Client: The target is an HTH cro/C1-type domain-containing protein from Clostridium.

Target sequence: MLSAEKMKHLRLLHGISQVELGKEMGISKNLISMVENRKQNYTQEWHDKYINAIYKVAAEKKKEILKSNDIQEIEEKAEETKKNLEKETKK

Starting nanobody: DVQLVESGGGVVQPGGSLRLSCVASGYPVIFLETGWYRQAPGKEREKVAHIDLFGFISYADSAKGRFTISRDESKNTVYLQMNSLRPEDTAAYYCRAYRDLTDTDYWGQGTLVTVSS

Predicted structure:
């Protein structure tokens, strides 16, 4: 089980806002903030939901990036951008 | 949207057991605050058992040691195991779910529990 600080760092590493994560988990960003700032205790079950939500949102963001890259690819013809993106956002 | 359907009520002798079920549809119960409430005739509705948004469980004093709340993610169901039943446990039992993001309460139709000798 990750500490509250490590959970926050994982969320930030994936570029996910508290609002985005809250939409996935069905809770307000304020409740997420309370956990991340050690103002609210949580169970192992809740921790696992948090981690799973991070990876689910990360996968969804990768999908949206690929849609944008279709338009950008037509304009720029940047195959290396796709390679770097795949390398960075693999899931 | 979220719908809750209770079952498992009935007539039972003092000292008996019943297991109530609350099947949810429209949203996963693991992301909801869930609980069981009861209302006896002529009395106010009271909380019996509760699982909060962070997974912590609490019970009313009248239920501690006799009742157990649990949930089954695969069946999207919340349970109330009631043991050592007493006549004062006679009531309509209601499942409640709360979705924090939308600030919305959901209630089932209730299931009747009668404990009589």
């Amino acid at each position: 089980m990750l500490s509250a600080e490590k959970m926050k760092h994982l969320r930030l590493l994936h570029g996910i806002s508290q609002v985005e994560l809250g939409k996935e988990m069905g809770i307000s960003k304020n409740l997420i903030s309370m956990v991340e700032n050690r103002k609210q205790n949580y169970t192992q079950e809740w921790h696992d939901k948090y981690i799973n939500a991070i990876y689910k949102v990360a996968a969804e963001k990768k999908k949206e990036i690929l849609k944008s890259n279709d338009i950008q690819e037509i304009e720029e013809k940047a195959e290396e951008t796709k390679k770097n993106l795949e390398k960075e956002t693999k899931k | 949207d979220v719908q809750l359907v209770e079952s498992g009520g009935g007539v039972v002798q003092p000292g008996g057991s019943l297991r109530l079920s609350c099947v949810a549809s429209g949203y996963p119960v693991i992301f909801l605050e869930t609980g069981w409430y009861r209302q006896a005739p002529g009395k106010e509705r009271e909380k019996v058992a509760h699982i909060d948004l962070f997974g912590f469980i609490s019970y009313a004093d009248s239920a501690k040691g006799r009742f157990t709340i649990s949930r089954d993610e695969s069946k999207n169901t919340v349970y109330l195991q009631m043991n050592s039943l007493r006549p004062e446990d006679t009531a309509a039992y209601y499942c409640r779910a709360y979705r924090d993001l939308t600030d919305t309460d959901y209630w089932g139709q209730g299931t009747l529990v009668t404990v009589s000798s």

Consultant: However plausible they look, these structures and binding effects are computed, not measured.

Client: What happens with binder Ile30 to Gln and Phe54 to Ile?

Consultant: Predicted affinity falls sharply, so the starting design stays the reference, the best so far and the base for further swaps. Ile30 in CDR1 contacts target Lys49, while Phe54 in CDR2 nestles among target Leu31, Val35, Gln40 and Trp46. Isoleucine may underfill that largely hydrophobic pocket, but the variant cannot be placed reliably, and either swap could be responsible.

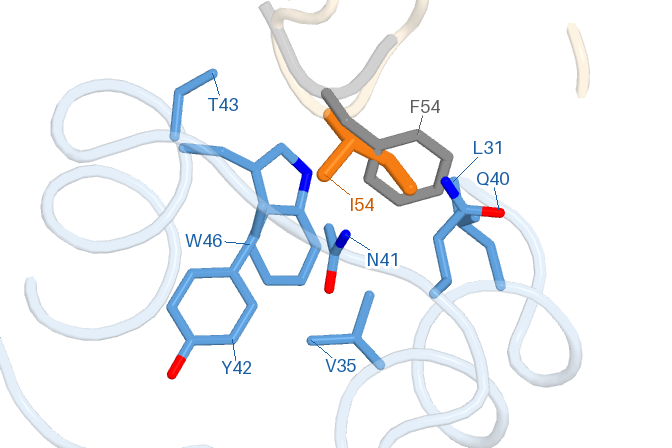
Binder Phe54 to Ile, old side chain gray and new orange, with target Leu31, Val35 and Trp46 in blue. Throughout, dashed lines are the polar contacts of just the one model drawn; the text goes by what most predictions agree on, which may be fewer bonds.

Client: And binder Leu101 to Ala?

Consultant: Predicted affinity falls. This CDR3 leucine rests against target Gly26 and Ile27, with a backbone hydrogen bond to Gly26. Alanine's contacts are uncertain, but its methyl group probably covers too little of that surface.

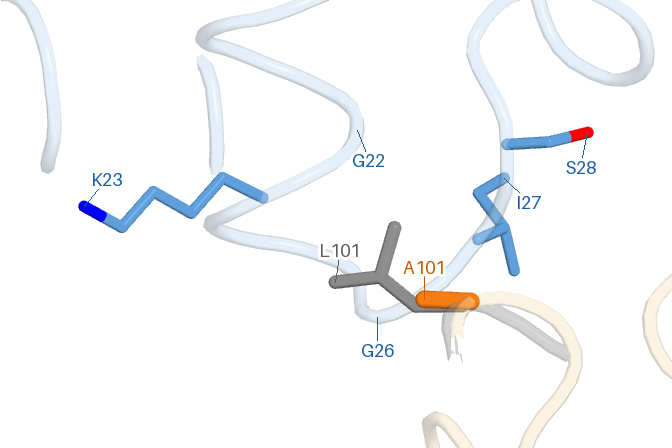
Binder Leu101 to Ala, near target Gly26 and Ile27.

Client: What about binder Phe56 to Leu?

Consultant: It brings a fall in predicted affinity. Phe56 in CDR2 lies along target Asn41, Tyr42 and Thr43. No dependable pose emerges for leucine, which may match this stretch less well than a flat ring.

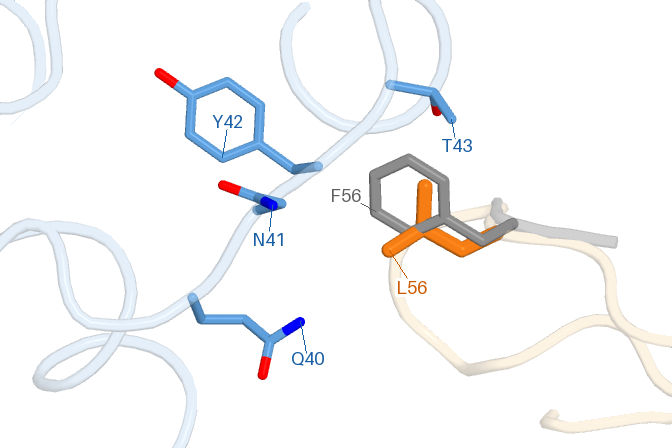
Binder Phe56 to Leu, beside target Asn41, Tyr42 and Thr43.

Client: How does binder Asp100 to Arg fare?

Consultant: Predicted affinity falls steeply. Asp100 in CDR3 hydrogen-bonds to the backbone and side chain of target Ser28 and touches Ile27 and Leu31. Arginine's placement is unresolved, but a long, positive donor seems a poor substitute for a short acceptor.

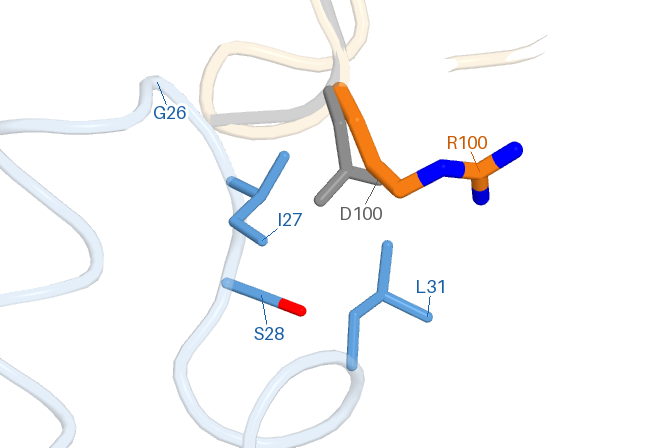
Binder Asp100 to Arg, overlaid on the reference pose near target Ser28.

Client: And binder Ile30 to Arg?

Consultant: Here predicted affinity falls. Ile30 leans on target Lys49 and hydrogen-bonds to it through the backbone. Arginine might repel that lysine, though the modelled complex is too uncertain to show it.

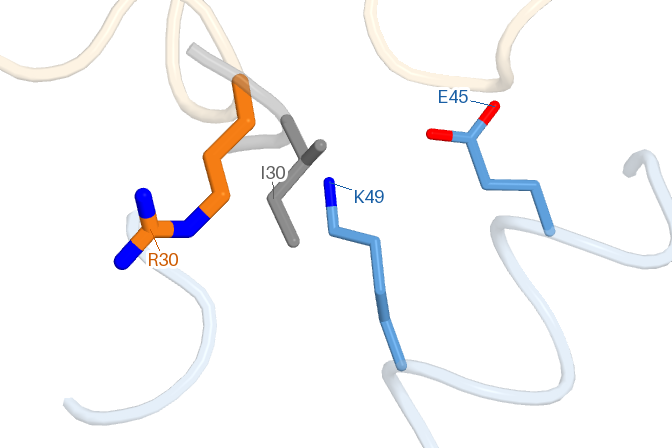
Binder Ile30 to Arg, near target Glu45 and Lys49.

Client: What of binder Phe56 to Asp with Asp100 to Trp?

Consultant: The fall in predicted affinity is large, and no trustworthy pose remains. The pair removes both the ring beside target Tyr42 and the carboxylate bonded to target Ser28, so their costs cannot be separated.

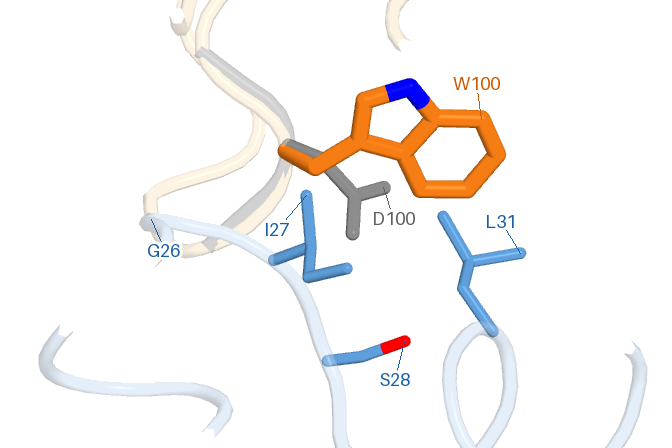
Binder Asp100 to Trp, overlaid on the reference pose near target Ile27 and Ser28.

Client: Binder Phe54 to Tyr, together with Phe56 to Ser?

Consultant: Predicted affinity falls a long way. The new contacts are unclear. Tyrosine may push a hydroxyl against nonpolar target Leu31 and Val35, while serine probably gives up the packing along target Asn41 to Thr43.

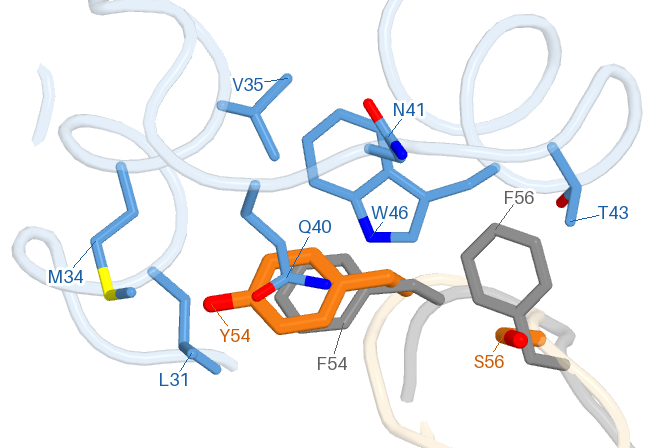
Binder Phe54 to Tyr and Phe56 to Ser, with target Leu31, Val35 and Asn41.

Client: What does binder Phe31 to Tyr do?

Consultant: Predicted affinity rises, and this variant becomes the reference. The CDR1 ring touches target Met25 and Lys49 before and after, while binder Phe54 gains contact with target Tyr42. The hydroxyl shows no hydrogen bond, so a subtle resettling of the interface may be the cause.

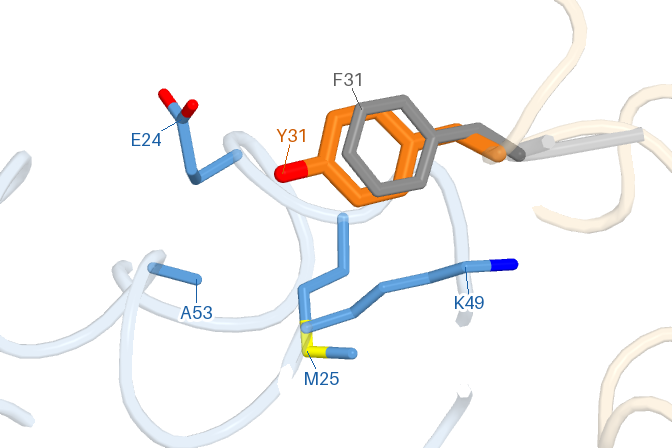
Binder Phe31 to Tyr, beside target Met25 and Lys49.

Client: And binder Tyr27 to Gly?

Consultant: Predicted affinity falls heavily. Tyr27 in CDR1 hydrogen-bonds to the backbone of target Gly26. Glycine has no side chain to do that and may also loosen the loop, though the variant's position is unresolved.

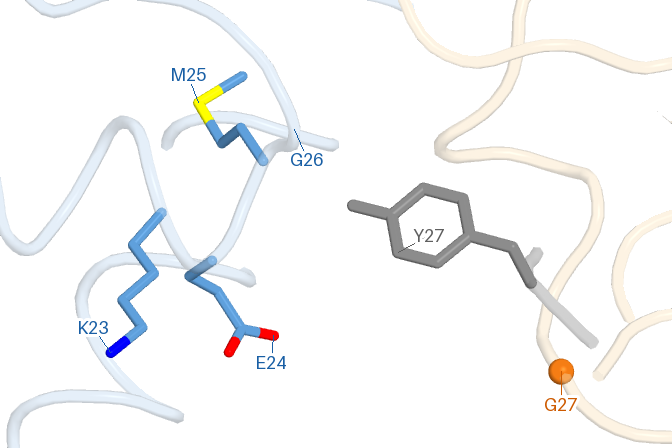
Binder Tyr27 to Gly, near target Met25 and Gly26.

Client: How about binder Gly55 to Tyr?

Consultant: Predicted affinity rises sharply, so Tyr55 joins Tyr31 in the reference. Glycine in CDR2 only grazes target Thr43 and Glu45, whereas tyrosine presses against both, plus Trp46 and Lys49. Filling that space apparently outweighs losing binder Tyr31's contact with target Lys49 and framework Arg71's salt bridge to target Glu45.

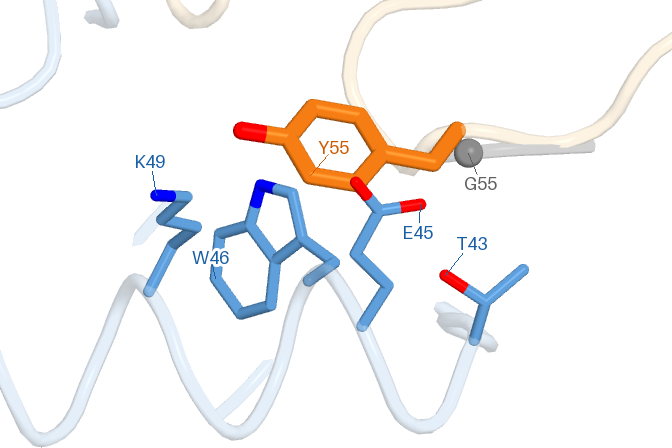
Binder Gly55 to Tyr, among target Thr43, Glu45, Trp46 and Lys49.

Client: What follows from binder Tyr55 to Gly and Phe56 to Asn?

Consultant: A steep fall in predicted affinity, with no reliable placement. Together these rings cover target Asn41 to Thr43, Glu45, Trp46 and Lys49, a surface that glycine and a small amide probably cannot span.

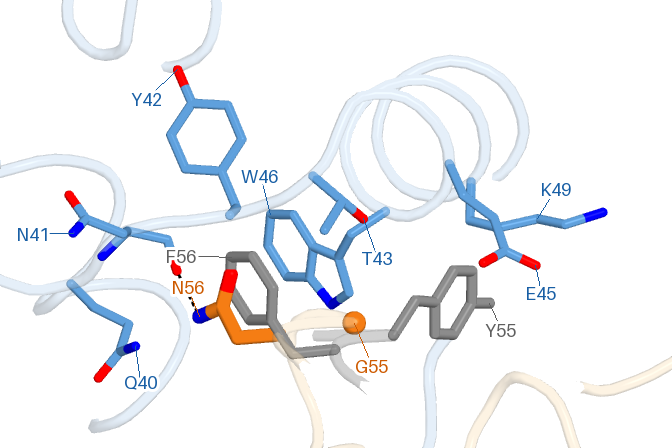
Binder Tyr55 to Gly and Phe56 to Asn, with target Tyr42, Thr43 and Trp46.

Client: And binder Ile30 to Ser with Tyr55 to Phe?

Consultant: Predicted affinity falls far below the reference. Yet Phe55 keeps tyrosine's partners, and Ser30 trades packing against target Lys49 for hydrogen bonds to it. Elsewhere, binder Tyr31 gains contacts and Arg71 regains its salt bridge, while Leu53 and Asp100 leave target Ile27 and binder Leu101 loses its backbone bond. These mixed changes do not readily explain so large a fall.

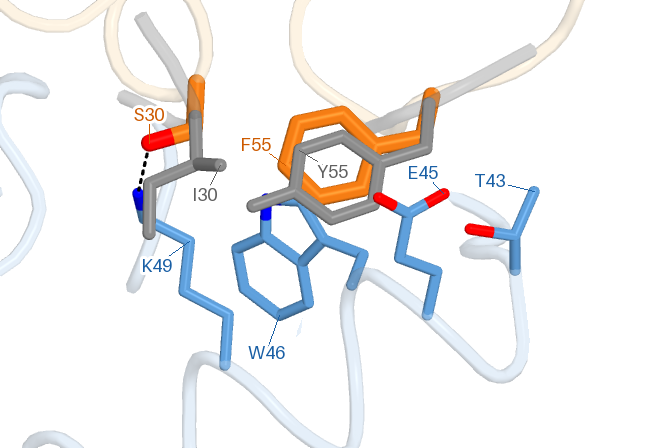
Binder Ile30 to Ser and Tyr55 to Phe, near target Trp46 and Lys49.

Client: What about binder Tyr27 to Thr plus Phe54 to Asp?

Consultant: Predicted affinity falls greatly, and the pose is uncertain. Threonine may not reach target Gly26 as tyrosine does, and aspartate would bring a charge into the pocket lined by target Leu31, Val35 and Trp46.

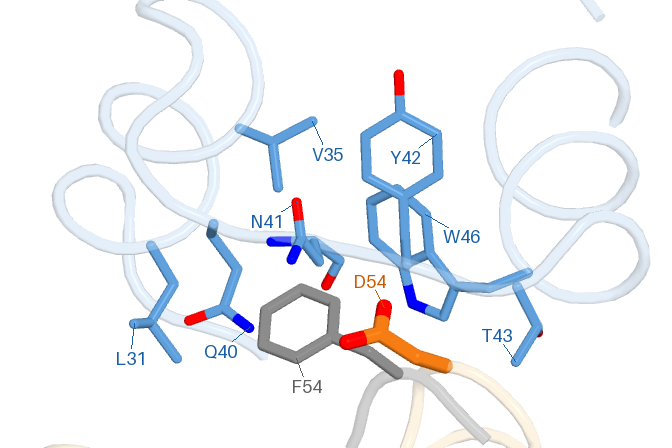
Binder Phe54 to Asp, overlaid on the reference pose among target Leu31, Val35 and Trp46.

Client: Binder Asp100 to Met and Leu101 to Phe?

Consultant: Together they make predicted affinity fall sharply. Methionine cannot reproduce aspartate's hydrogen bonds to target Ser28, and phenylalanine may crowd target Gly26 and Ile27. Without a credible pose, both explanations remain inferences.

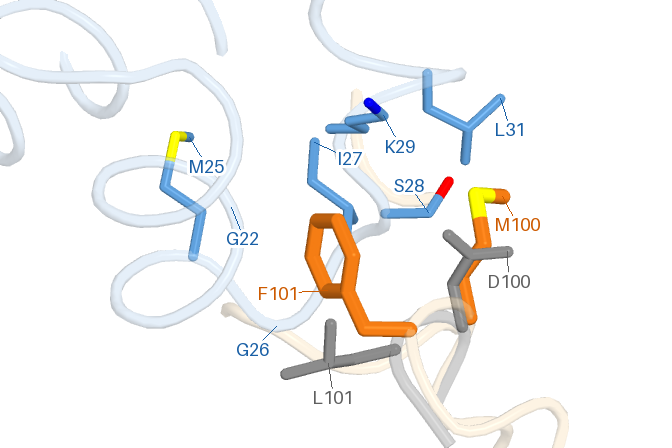
Binder Asp100 to Met and Leu101 to Phe, beside target Gly26, Ile27 and Ser28.

Client: How do binder Leu53 to Phe and Tyr55 to Leu fare?

Consultant: Predicted affinity falls by a wide margin. Leu53 in CDR2 touches target Ile27, and its backbone hydrogen-bonds to target Trp46. The new arrangement is undetermined, but a ring may be too bulky there, while leucine may cover less than Tyr55.

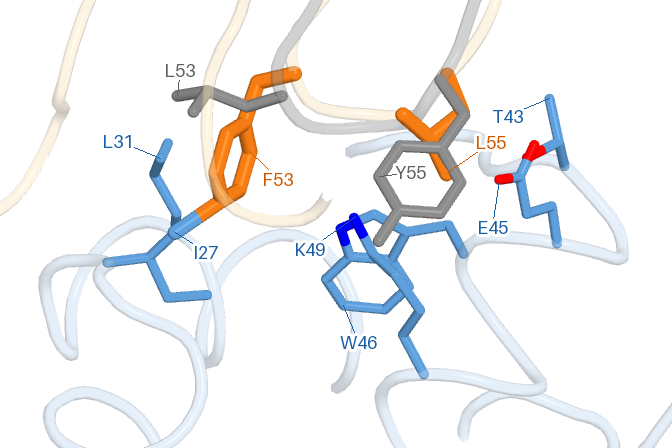
Binder Leu53 to Phe and Tyr55 to Leu, with target Ile27 and Trp46.

Client: And binder Ile30 to Met with Tyr31 to Met?

Consultant: Predicted affinity rises, making this the reference. Where Ile30 rests on target Lys49, Met30 only brushes it and Glu45. Met31 keeps tyrosine's contact with target Met25 and adds Gly26, although binder Leu101 loses its backbone bond there. Flexible methionine may follow this surface better, but neither swap can be credited alone.

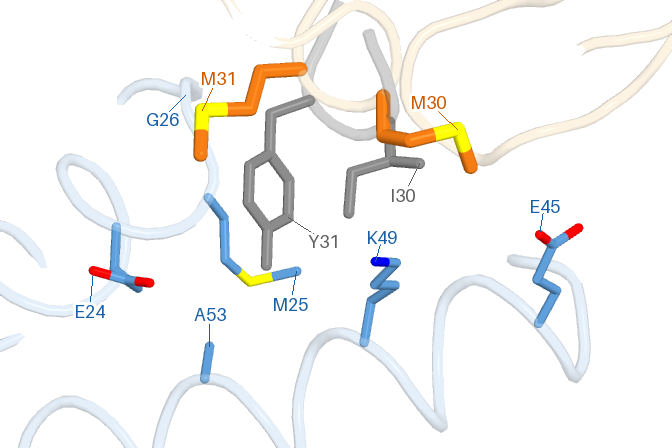
Binder Ile30 to Met and Tyr31 to Met, near target Met25, Gly26 and Lys49.

Client: Which design is best overall?

Consultant: The one carrying Met30, Met31 and Tyr55, with a confidently modelled interface and predicted affinity far above the start.

Its sequence: DVQLVESGGGVVQPGGSLRLSCVASGYPVMMLETGWYRQAPGKEREKVAHIDLFYFISYADSAKGRFTISRDESKNTVYLQMNSLRPEDTAAYYCRAYRDLTDTDYWGQGTLVTVSS

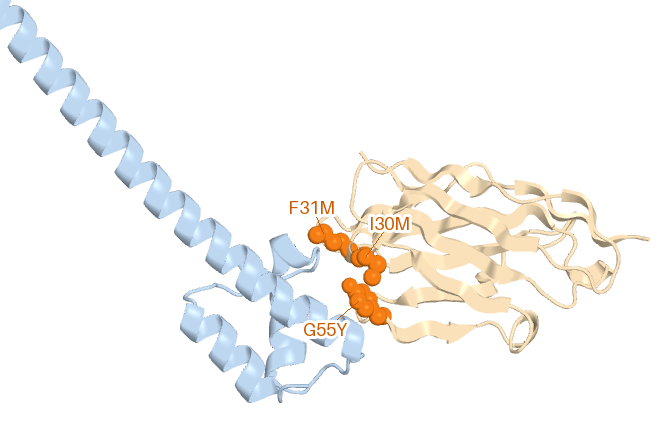
The final complex, target pale blue and binder pale orange, with side chains changed from the start as orange spheres.

Client: So what does this target want from a binder?

Consultant: The predictions favor an aromatic run in CDR2: Phe54 in the pocket of target Leu31, Val35 and Trp46, its backbone bonded to target Thr43; Tyr55 against the target helix bearing Glu45 and Lys49; and Phe56 along target Asn41 to Thr43. Around it, they favor binder Asp100 as an acceptor for target Ser28, leucines at binder positions 53 and 101 against target Ile27, and, in CDR1, Tyr27 with the methionine pair at 30 and 31.

They disfavor shrinking binder Tyr27 or Leu101, replacing Phe56 with leucine, and putting arginine at 30 or 100. Keeping Leu53 and Phe54 also looks prudent, though that evidence comes only from paired swaps.